Side-chain replacements in a minibinder against a TlpA family reductase

The target was a bacterial TlpA family protein disulfide reductase.

Target sequence: MTKNSIIPINYIFQLSNKIIKFSFIYLLFVTFNIAQAININNIVRSTNDIWREEKKIKVPNFSLTDLDDNIYTNISTQGKYLVINFWATWCPPCLKEIPTFVKFYEKNKDRILILGLNYEQDDKIAIMEFTDTFMVNYPIILFDDKNRTQFKEFGEIVGMPTTYIYGPNGNLVDYQIGEMNIKDLEKAILK

Starting binder sequence: SDLIRRLVEYYKQKKKALREGHERAKRRGGGGKASPEDDREYERAKKAVAREMYSTVMAALEAMQ

Here is the predicted structure of the unmutated complex.
């Protein structure tokens, strides 16, 4: 017979108990380390959130008048996402994004306001006819004597289209130069 | 982008010509009113131009991608 030793039953019980003890100690060690990692991660997240809030860009003081003589201010627009869109009729990517903005506004008008700041000198009738043709359903702000000085309150415009998105509390949540698609809008507003 | 700018300007001028023609019809009608038929034709023409502008500009934008 190839067996040279006898393993008594009580030795098997003692070995089993040692395995159980080590398994329990290992489990306690693992759970303690997981708990510490979770706690450290929560502290780091909380600290980063405080720093981001202190550094947030705020909606400027503004007063804008639309084509129907309605007035919008940084105060009267609180409580909704505020989308400031700089556009012009001669701007191909501006025109391409209009259907996206129209659809998004129609679906979300309880929580958003879009202001279309038309950054061109053209007559009021021509712009009104353009916005009717393109079925624009949100307020349009002309670059006219009422509004001209207010456009610069949002900062330098170096390309078109340019879009600022402010949250309900007035904090800037997104800024994009160039055409926005539906995914860009959903990411900024619906998350 | 020169094509889109030209198309937009073309349709702006086309709408302006329709508006000016309708203003002339009002002056001919006496009392500053166009006939009801002139008003209906003006509204149909505006709608037709608006549809054409939208279709032509959007098709040109799509083709430029």
């Amino acid at each position: 017979m190839t067996k040279n030793s006898i393993i008594p039953i009580n030795y098997i019980f003692q070995l089993s108990n040692k395995i159980i003890k080590f398994s329990f100690i290992y489990l306690l060690f693992v759970t303690f380390n997981i708990a510490q990692a979770i706690n450290i991660n929560n502290i780091v997240r909380s600290t980063n959130d405080i720093w981001r809030e202190e550094k947030k860009i705020k909606v400027p003081n503004f007063s804008l008048t639309d084509l129907d003589d309605n007035i919008y201010t940084n105060i009267s627009t609180q409580g909704k996402y505020l989308v400031i869109n700089f556009w012009a009729t001669w701007c191909p990517p501006c025109l391409k994004e209009i259907p996206t903005f129209v659809k998004f506004y129609e679906k979300n008008k309880d929580r958003i306001l879009i202001l279309g700041l038309n950054y061109e000198q053209d007559d009021k009738i021509a712009i009104m006819e353009f916005t009717d043709t393109f079925m624009v359903n949100y307020p349009i702000i002309l670059f006219d004597d009422k509004n001209r000085t207010q456009f610069k309150e949002f900062g330098e415009i170096v390309g078109m289209p340019t879009t600022y998105i402010y949250g309900p509390n007035g904090n800037l949540v997104d800024y994009q130069i160039g055409e926005m698609n539906i995914k860009d809008l959903e990411k900024a507003i619906l998350k | 982008s020169d094509l889109i700018r030209r198309l937009v300007e073309y349709y702006k001028q086309k709408k302006k010509a329709l508006r000016e023609g309708h203003e002339r019809a009002k002056r001919r009608g006496g009392g500053g009113k166009a006939s009801p038929e002139d008003d209906r034709e003006y509204e149909r023409a505006k709608k037709a131009v608006a549809r054409e502008m939208y279709s032509t500009v959007m098709a040109a934008l799509e083709a430029m991608q």

All structures and outcomes here were predicted by computation, and none was measured in an assay.

The first round made the replacement V57→T in the binder's second helix, where valine rested against target F134. With this change, predicted binding fell far below that of the starting design, which remained the current lead. The variant could not be placed reliably on the target. Threonine is nearly the size of valine, so the likely problem was a polar hydroxyl in a nonpolar contact.

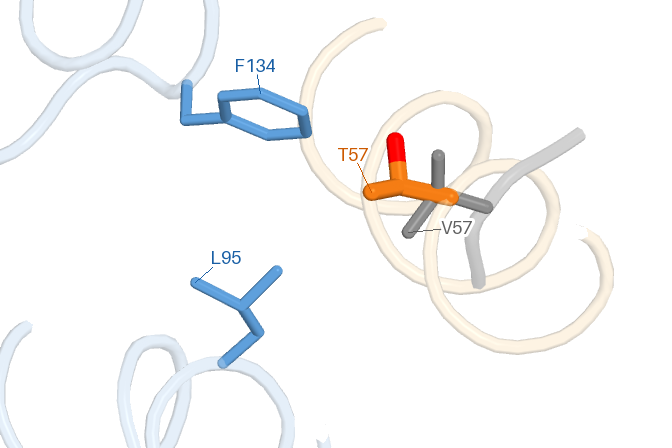
V57→T beside target L95 and F134, with the old side chain in gray, the new one in orange and target residues in blue. Dashes in these pictures mark polar contacts in a single prediction; a bond that most other predictions lack is treated as absent in the text.

Round two tried R5→L in the first helix, where arginine lay against target W90. With leucine in place, the target was predicted to be engaged better, and the variant became the current lead. Leucine kept the W90 contact, and binder M58 gained one with target P99. A nonpolar side chain probably covered the tryptophan ring without the cost of partly burying a charge.

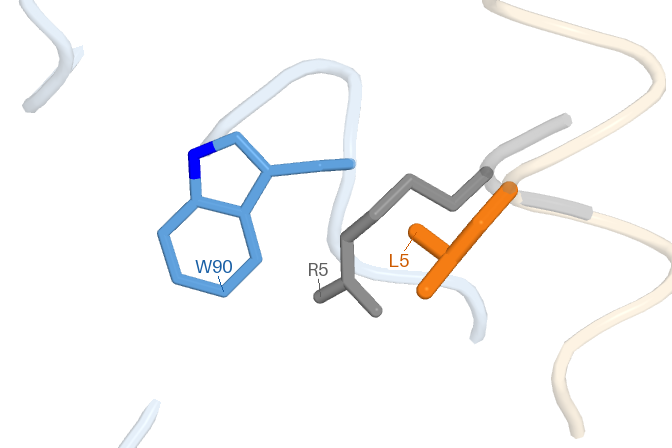
R5→L beside target W90.

Round three combined V8→R and L61→I. Binder V8 had touched target T89 and F130, and binder L61 had touched target P92, L95 and K96. Applied together, the replacements were predicted to be highly detrimental and were dropped. Isoleucine kept the leucine's partners. Arginine hydrogen-bonded to T89 and formed salt bridges with target E120 and D122, but binder K12 lost its hold on T89 and binder I4 left P92. Arginine may have crowded its neighbors, although neither replacement was tested alone.

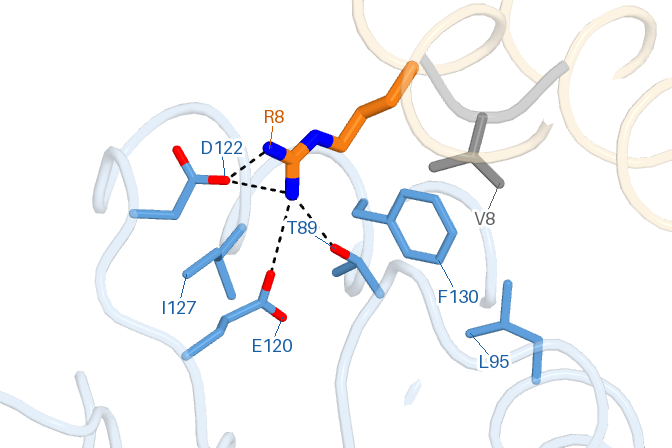
V8→R among target T89, L95, E120, D122, I127 and F130.

Round four placed Q65→M at the binder's C terminus, where glutamine leaned on target K96. The replacement made predicted binding much weaker and was discarded. No dependable bound arrangement emerged. A polar amide may suit the neighborhood of a lysine better than methionine does, but that contact hardly explained so large a loss.

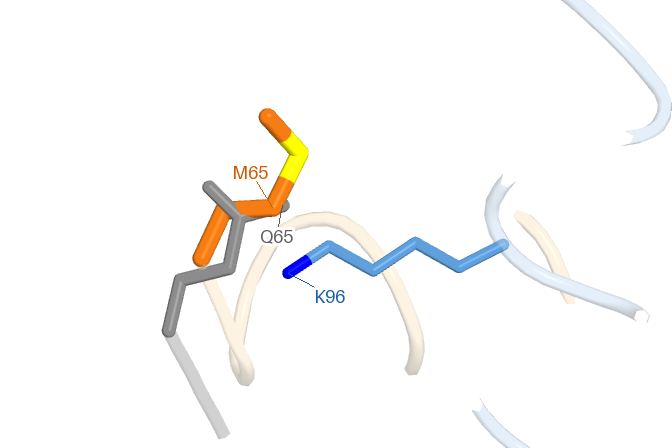
Q65→M beside target K96.

Round five introduced A50→S in the second helix, where alanine touched target T133. Predicted binding went up, and this design, which also carried L5, became the current lead. Serine preserved the packing and added a hydrogen bond to T133, while binder K15 lost its bond to the backbone of target E129. The gain plausibly came from giving the threonine a polar partner with little added bulk.

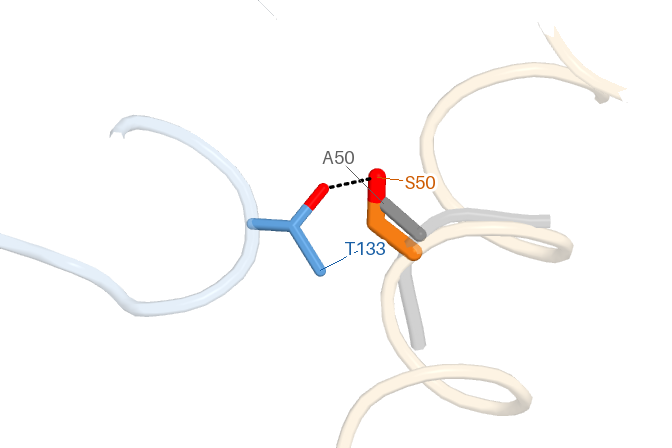
A50→S beside target T133.

Round six made D2→E near the binder's N terminus, where aspartate had no lasting contact with the target. With glutamate in place, the target was predicted to be engaged about as well as by the current lead, which was retained. Glutamate found no partner either, so lengthening the side chain at the same charge probably changed little.

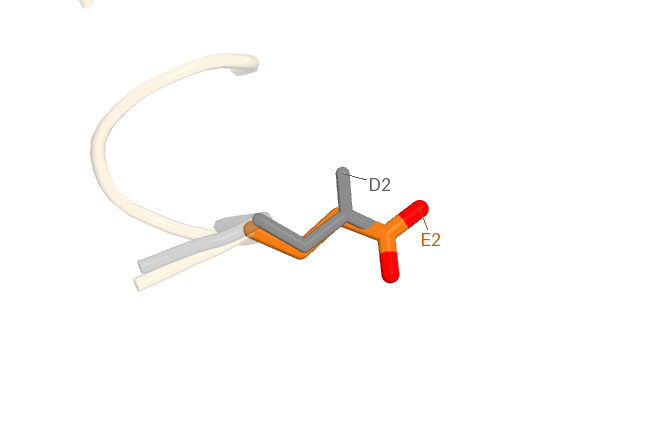
D2→E, with no target residue near enough to be drawn.

Round seven tested R19→N in the first helix, where arginine lay against target I125 and formed a salt bridge with target E129. Applied to the current lead, it was predicted to be highly detrimental and was not kept. Asparagine made no persistent contact. Being short and neutral, it presumably could neither reach the isoleucine nor complement the glutamate's charge.

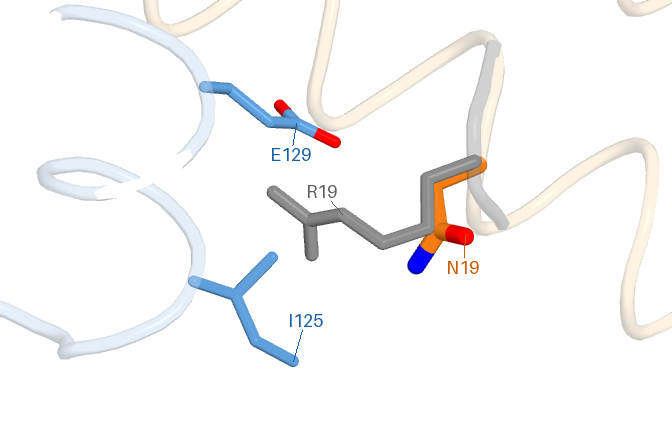
R19→N near target I125 and E129.

Round eight returned to the binder valine that touched target F134, with V57→E. The replacement made predicted binding far weaker, and valine stayed. The binder's position on the target became uncertain. Burying a carboxylate against a nonpolar surface strips it of water without compensation, a likely penalty that agreed with the threonine result.

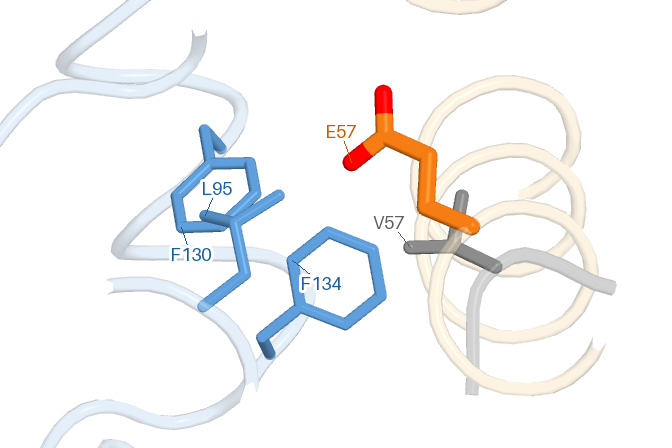
V57→E near target L95, F130 and F134.

Round nine made R19→Y, again replacing the arginine that met target I125 and E129. Predicted binding went down sharply, and the current lead stood. Tyrosine reached I125 but could not form the salt bridge, and binder K15 paired with E129 instead. Since neither contact rescued the design, a positive charge at binder position 19 itself seemed to matter.

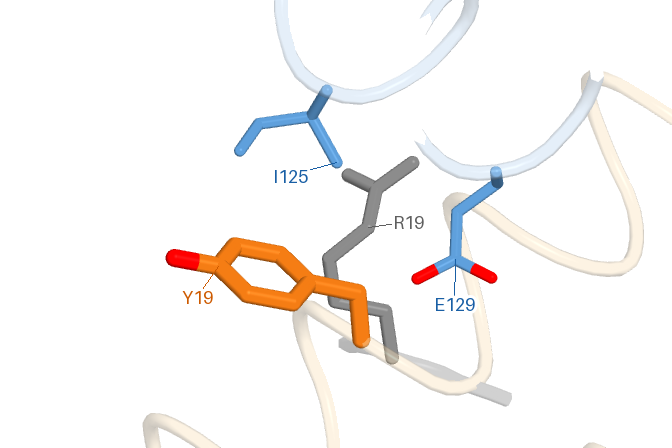
R19→Y near target I125 and E129.

Round ten paired Y54→L with V57→N. The tyrosine had touched target F134 and M135, and the valine had shared F134. With both replacements in place, the target was predicted to be engaged far worse, and neither was kept. No trustworthy complex was obtained. Asparagine fitted the pattern of polar residues faring poorly at binder position 57, but the effect of losing the aromatic ring could not be separated.

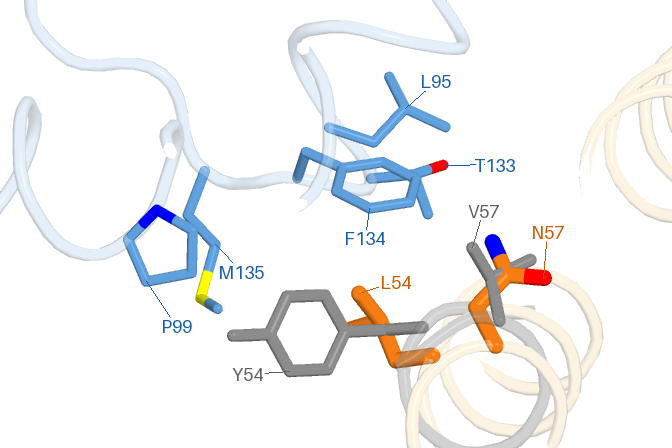
Y54→L and V57→N, with the variant laid onto the earlier design's pose, near target L95, P99, T133, F134 and M135.

Round eleven combined S1→W and K12→N. The serine had only grazed target P92, whereas the lysine had packed against and hydrogen-bonded to target T89 and formed salt bridges with target E120 and D122. The pair was predicted to be highly detrimental and was set aside. Tryptophan settled against target P92 and P93, but asparagine held none of the lysine's partners. Losing that polar network probably outweighed the new packing, though the replacements were not tested separately.

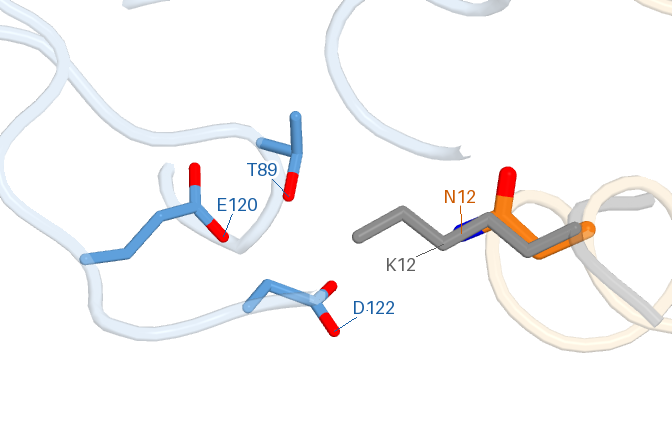
K12→N near target T89, E120 and D122.

Round twelve made L5→Y and K15→F in the first helix. The leucine had rested on target W90, while the lysine had touched target E129 and hydrogen-bonded to target T133. Together the replacements made predicted binding stronger, and both joined S50 in the current lead. Tyrosine stayed on W90, and phenylalanine lay against E129 without the hydrogen bond to T133. Binder R19 gained packing against E129, as did binder Y54 against T133. Broad aromatic rings may have improved the fit, but neither could be credited alone.

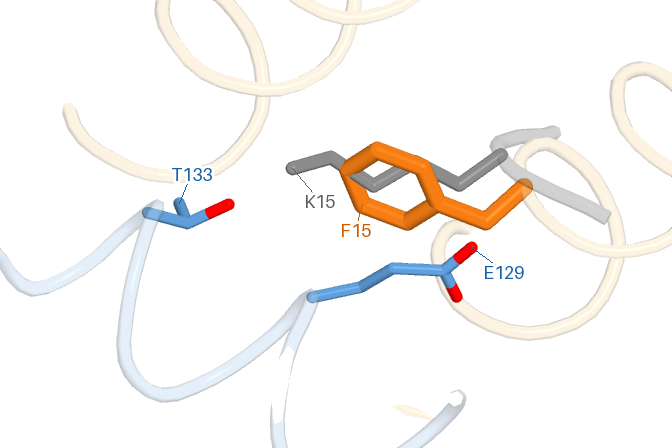
K15→F beside target E129 and T133.

Round thirteen joined I4→V with R19→L. The isoleucine had touched target P92, and the arginine had lain against target I125 and E129, pairing with the latter's charge. Predicted binding went down, and the variant was dropped. Valine still met P92, but leucine only brushed I125, and binder M58 lost target P99. Binder K46 took up a salt bridge with E129. The result again suggested a need for the arginine, although valine may have contributed.

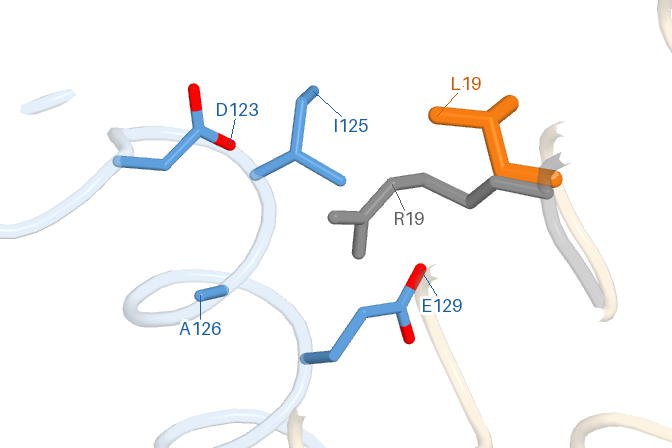
R19→L near target D123, I125, A126 and E129.

Round fourteen tried L61→F, at the leucine that sat against target P92, L95 and K96. With phenylalanine in place, the target was predicted to be engaged worse than by the current lead, so leucine stayed. The ring kept the same partners, but binder V8 and K12 lost their packing against target T89, and K12 lost its salt bridge to target E120. The extra bulk may have shifted the binder enough to loosen its other helix.

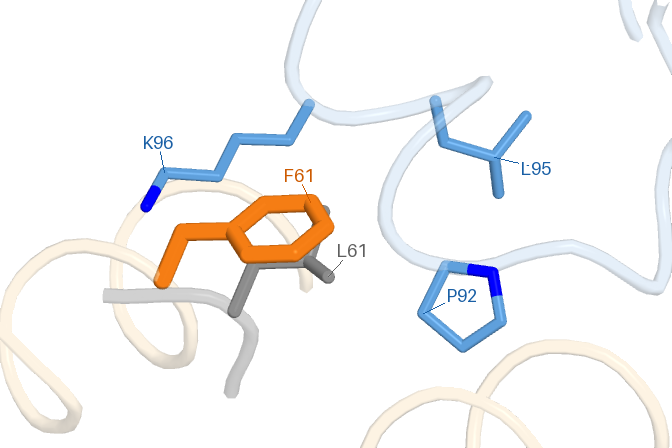
L61→F beside target P92, L95 and K96.

Round fifteen made Y42→L in the second helix, where tyrosine only skimmed target E129. The replacement was predicted to be about neutral for binding and was not adopted. Leucine had no regular target contact, and binder M58 parted from target P99. The position appeared too peripheral to matter much.

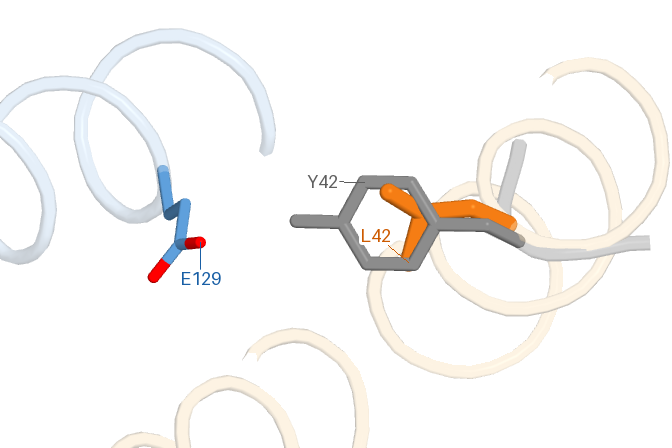
Y42→L near target E129.

Round sixteen tested V57→K, replacing the valine against target F134. It made predicted binding far weaker and was discarded. The variant had no well-defined placement on the target. Positive, negative and neutral polar side chains had now all fared badly here, pointing to a need for nonpolar character.

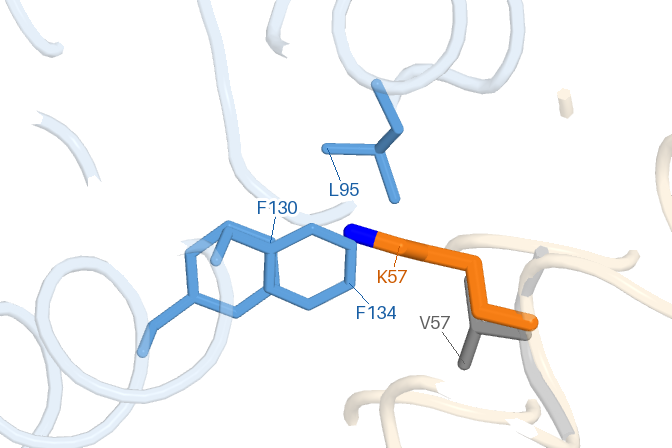
V57→K, with the variant laid onto the earlier design's pose, near target L95, F130 and F134.

Round seventeen introduced L61→K, where leucine contacted target P92, L95 and K96. Predicted binding fell steeply, leaving the current lead unchanged. No reliable binding geometry was found. Lysine would have brought a charge against nonpolar side chains and close to the target's own lysine, and either could have been costly.

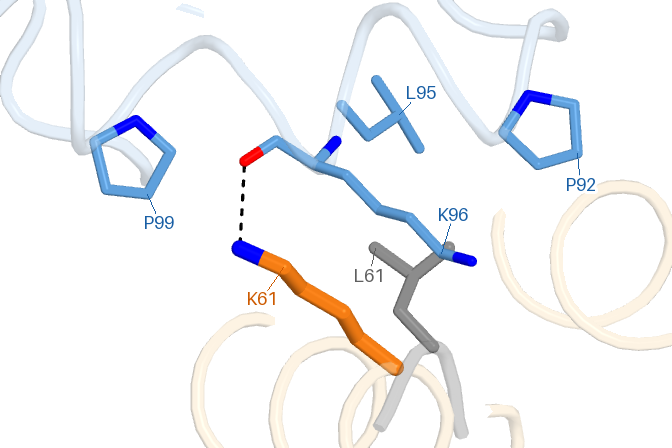
L61→K near target P92, L95, K96 and P99.

Round eighteen made Y42→F, removing the hydroxyl from the tyrosine that lightly touched target E129. The target was predicted to be engaged about as well as by the current lead, which was kept. Phenylalanine made no lasting contact, binder E9 came near the like-charged target D122, and binder M58 lost target P99. As with leucine, the position seemed to contribute little.

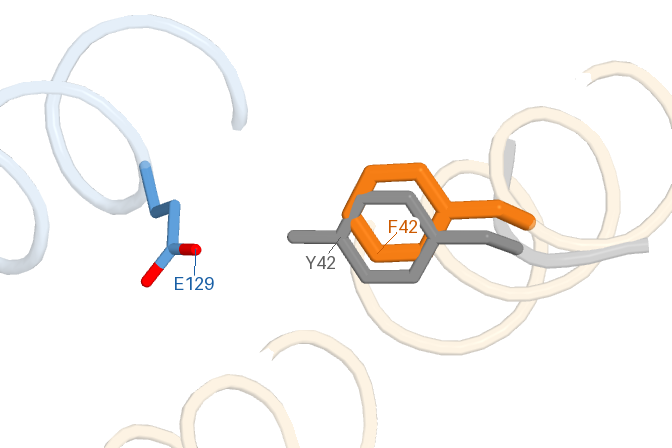
Y42→F near target E129.

The best design overall came from round twelve and carried R5→Y (by way of leucine), K15→F and A50→S. It was predicted to bind far better than the starting design, with a confidently modelled interface.

Final binder sequence: SDLIYRLVEYYKQKFKALREGHERAKRRGGGGKASPEDDREYERAKKAVSREMYSTVMAALEAMQ

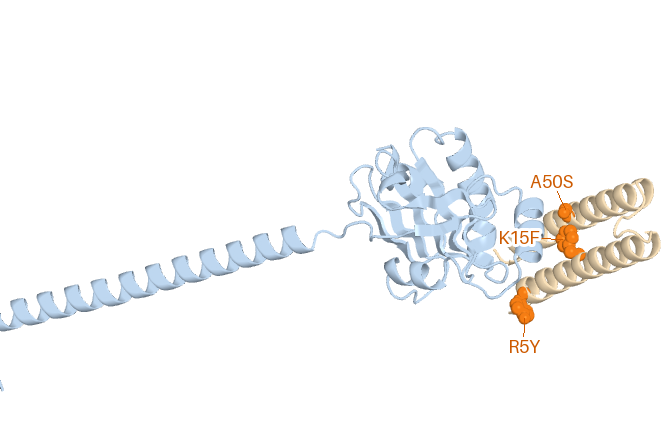
The whole final complex, with the target in pale blue, the binder in pale orange and side chains that differ from the start as orange spheres.

Against this target, the predictions favored a largely nonpolar face on the binder's second helix, with M53, Y54, V57 and M58 gathered around target F134. Valine at binder position 57 outperformed every polar alternative, and leucine at 61 suited target P92, L95 and K96 better than a ring or a charge. They also favored a small hydrogen-bonding residue at binder position 50 for target T133, leucine or tyrosine at 5 for target W90, and, together with that tyrosine, phenylalanine at 15.

Beside this core, the predictions favored long, positive side chains, with binder K12 meeting target T89, E120 and D122, and binder R19 meeting target I125 and E129. Binder positions 2 and 42 tolerated the changes tried. The binder replacements to avoid, by these predictions, were polarity at 57, added bulk or positive charge at 61, methionine at 65 and loss of arginine at 19, along with, on the less certain evidence of paired replacements, arginine at 8 and loss of lysine at 12.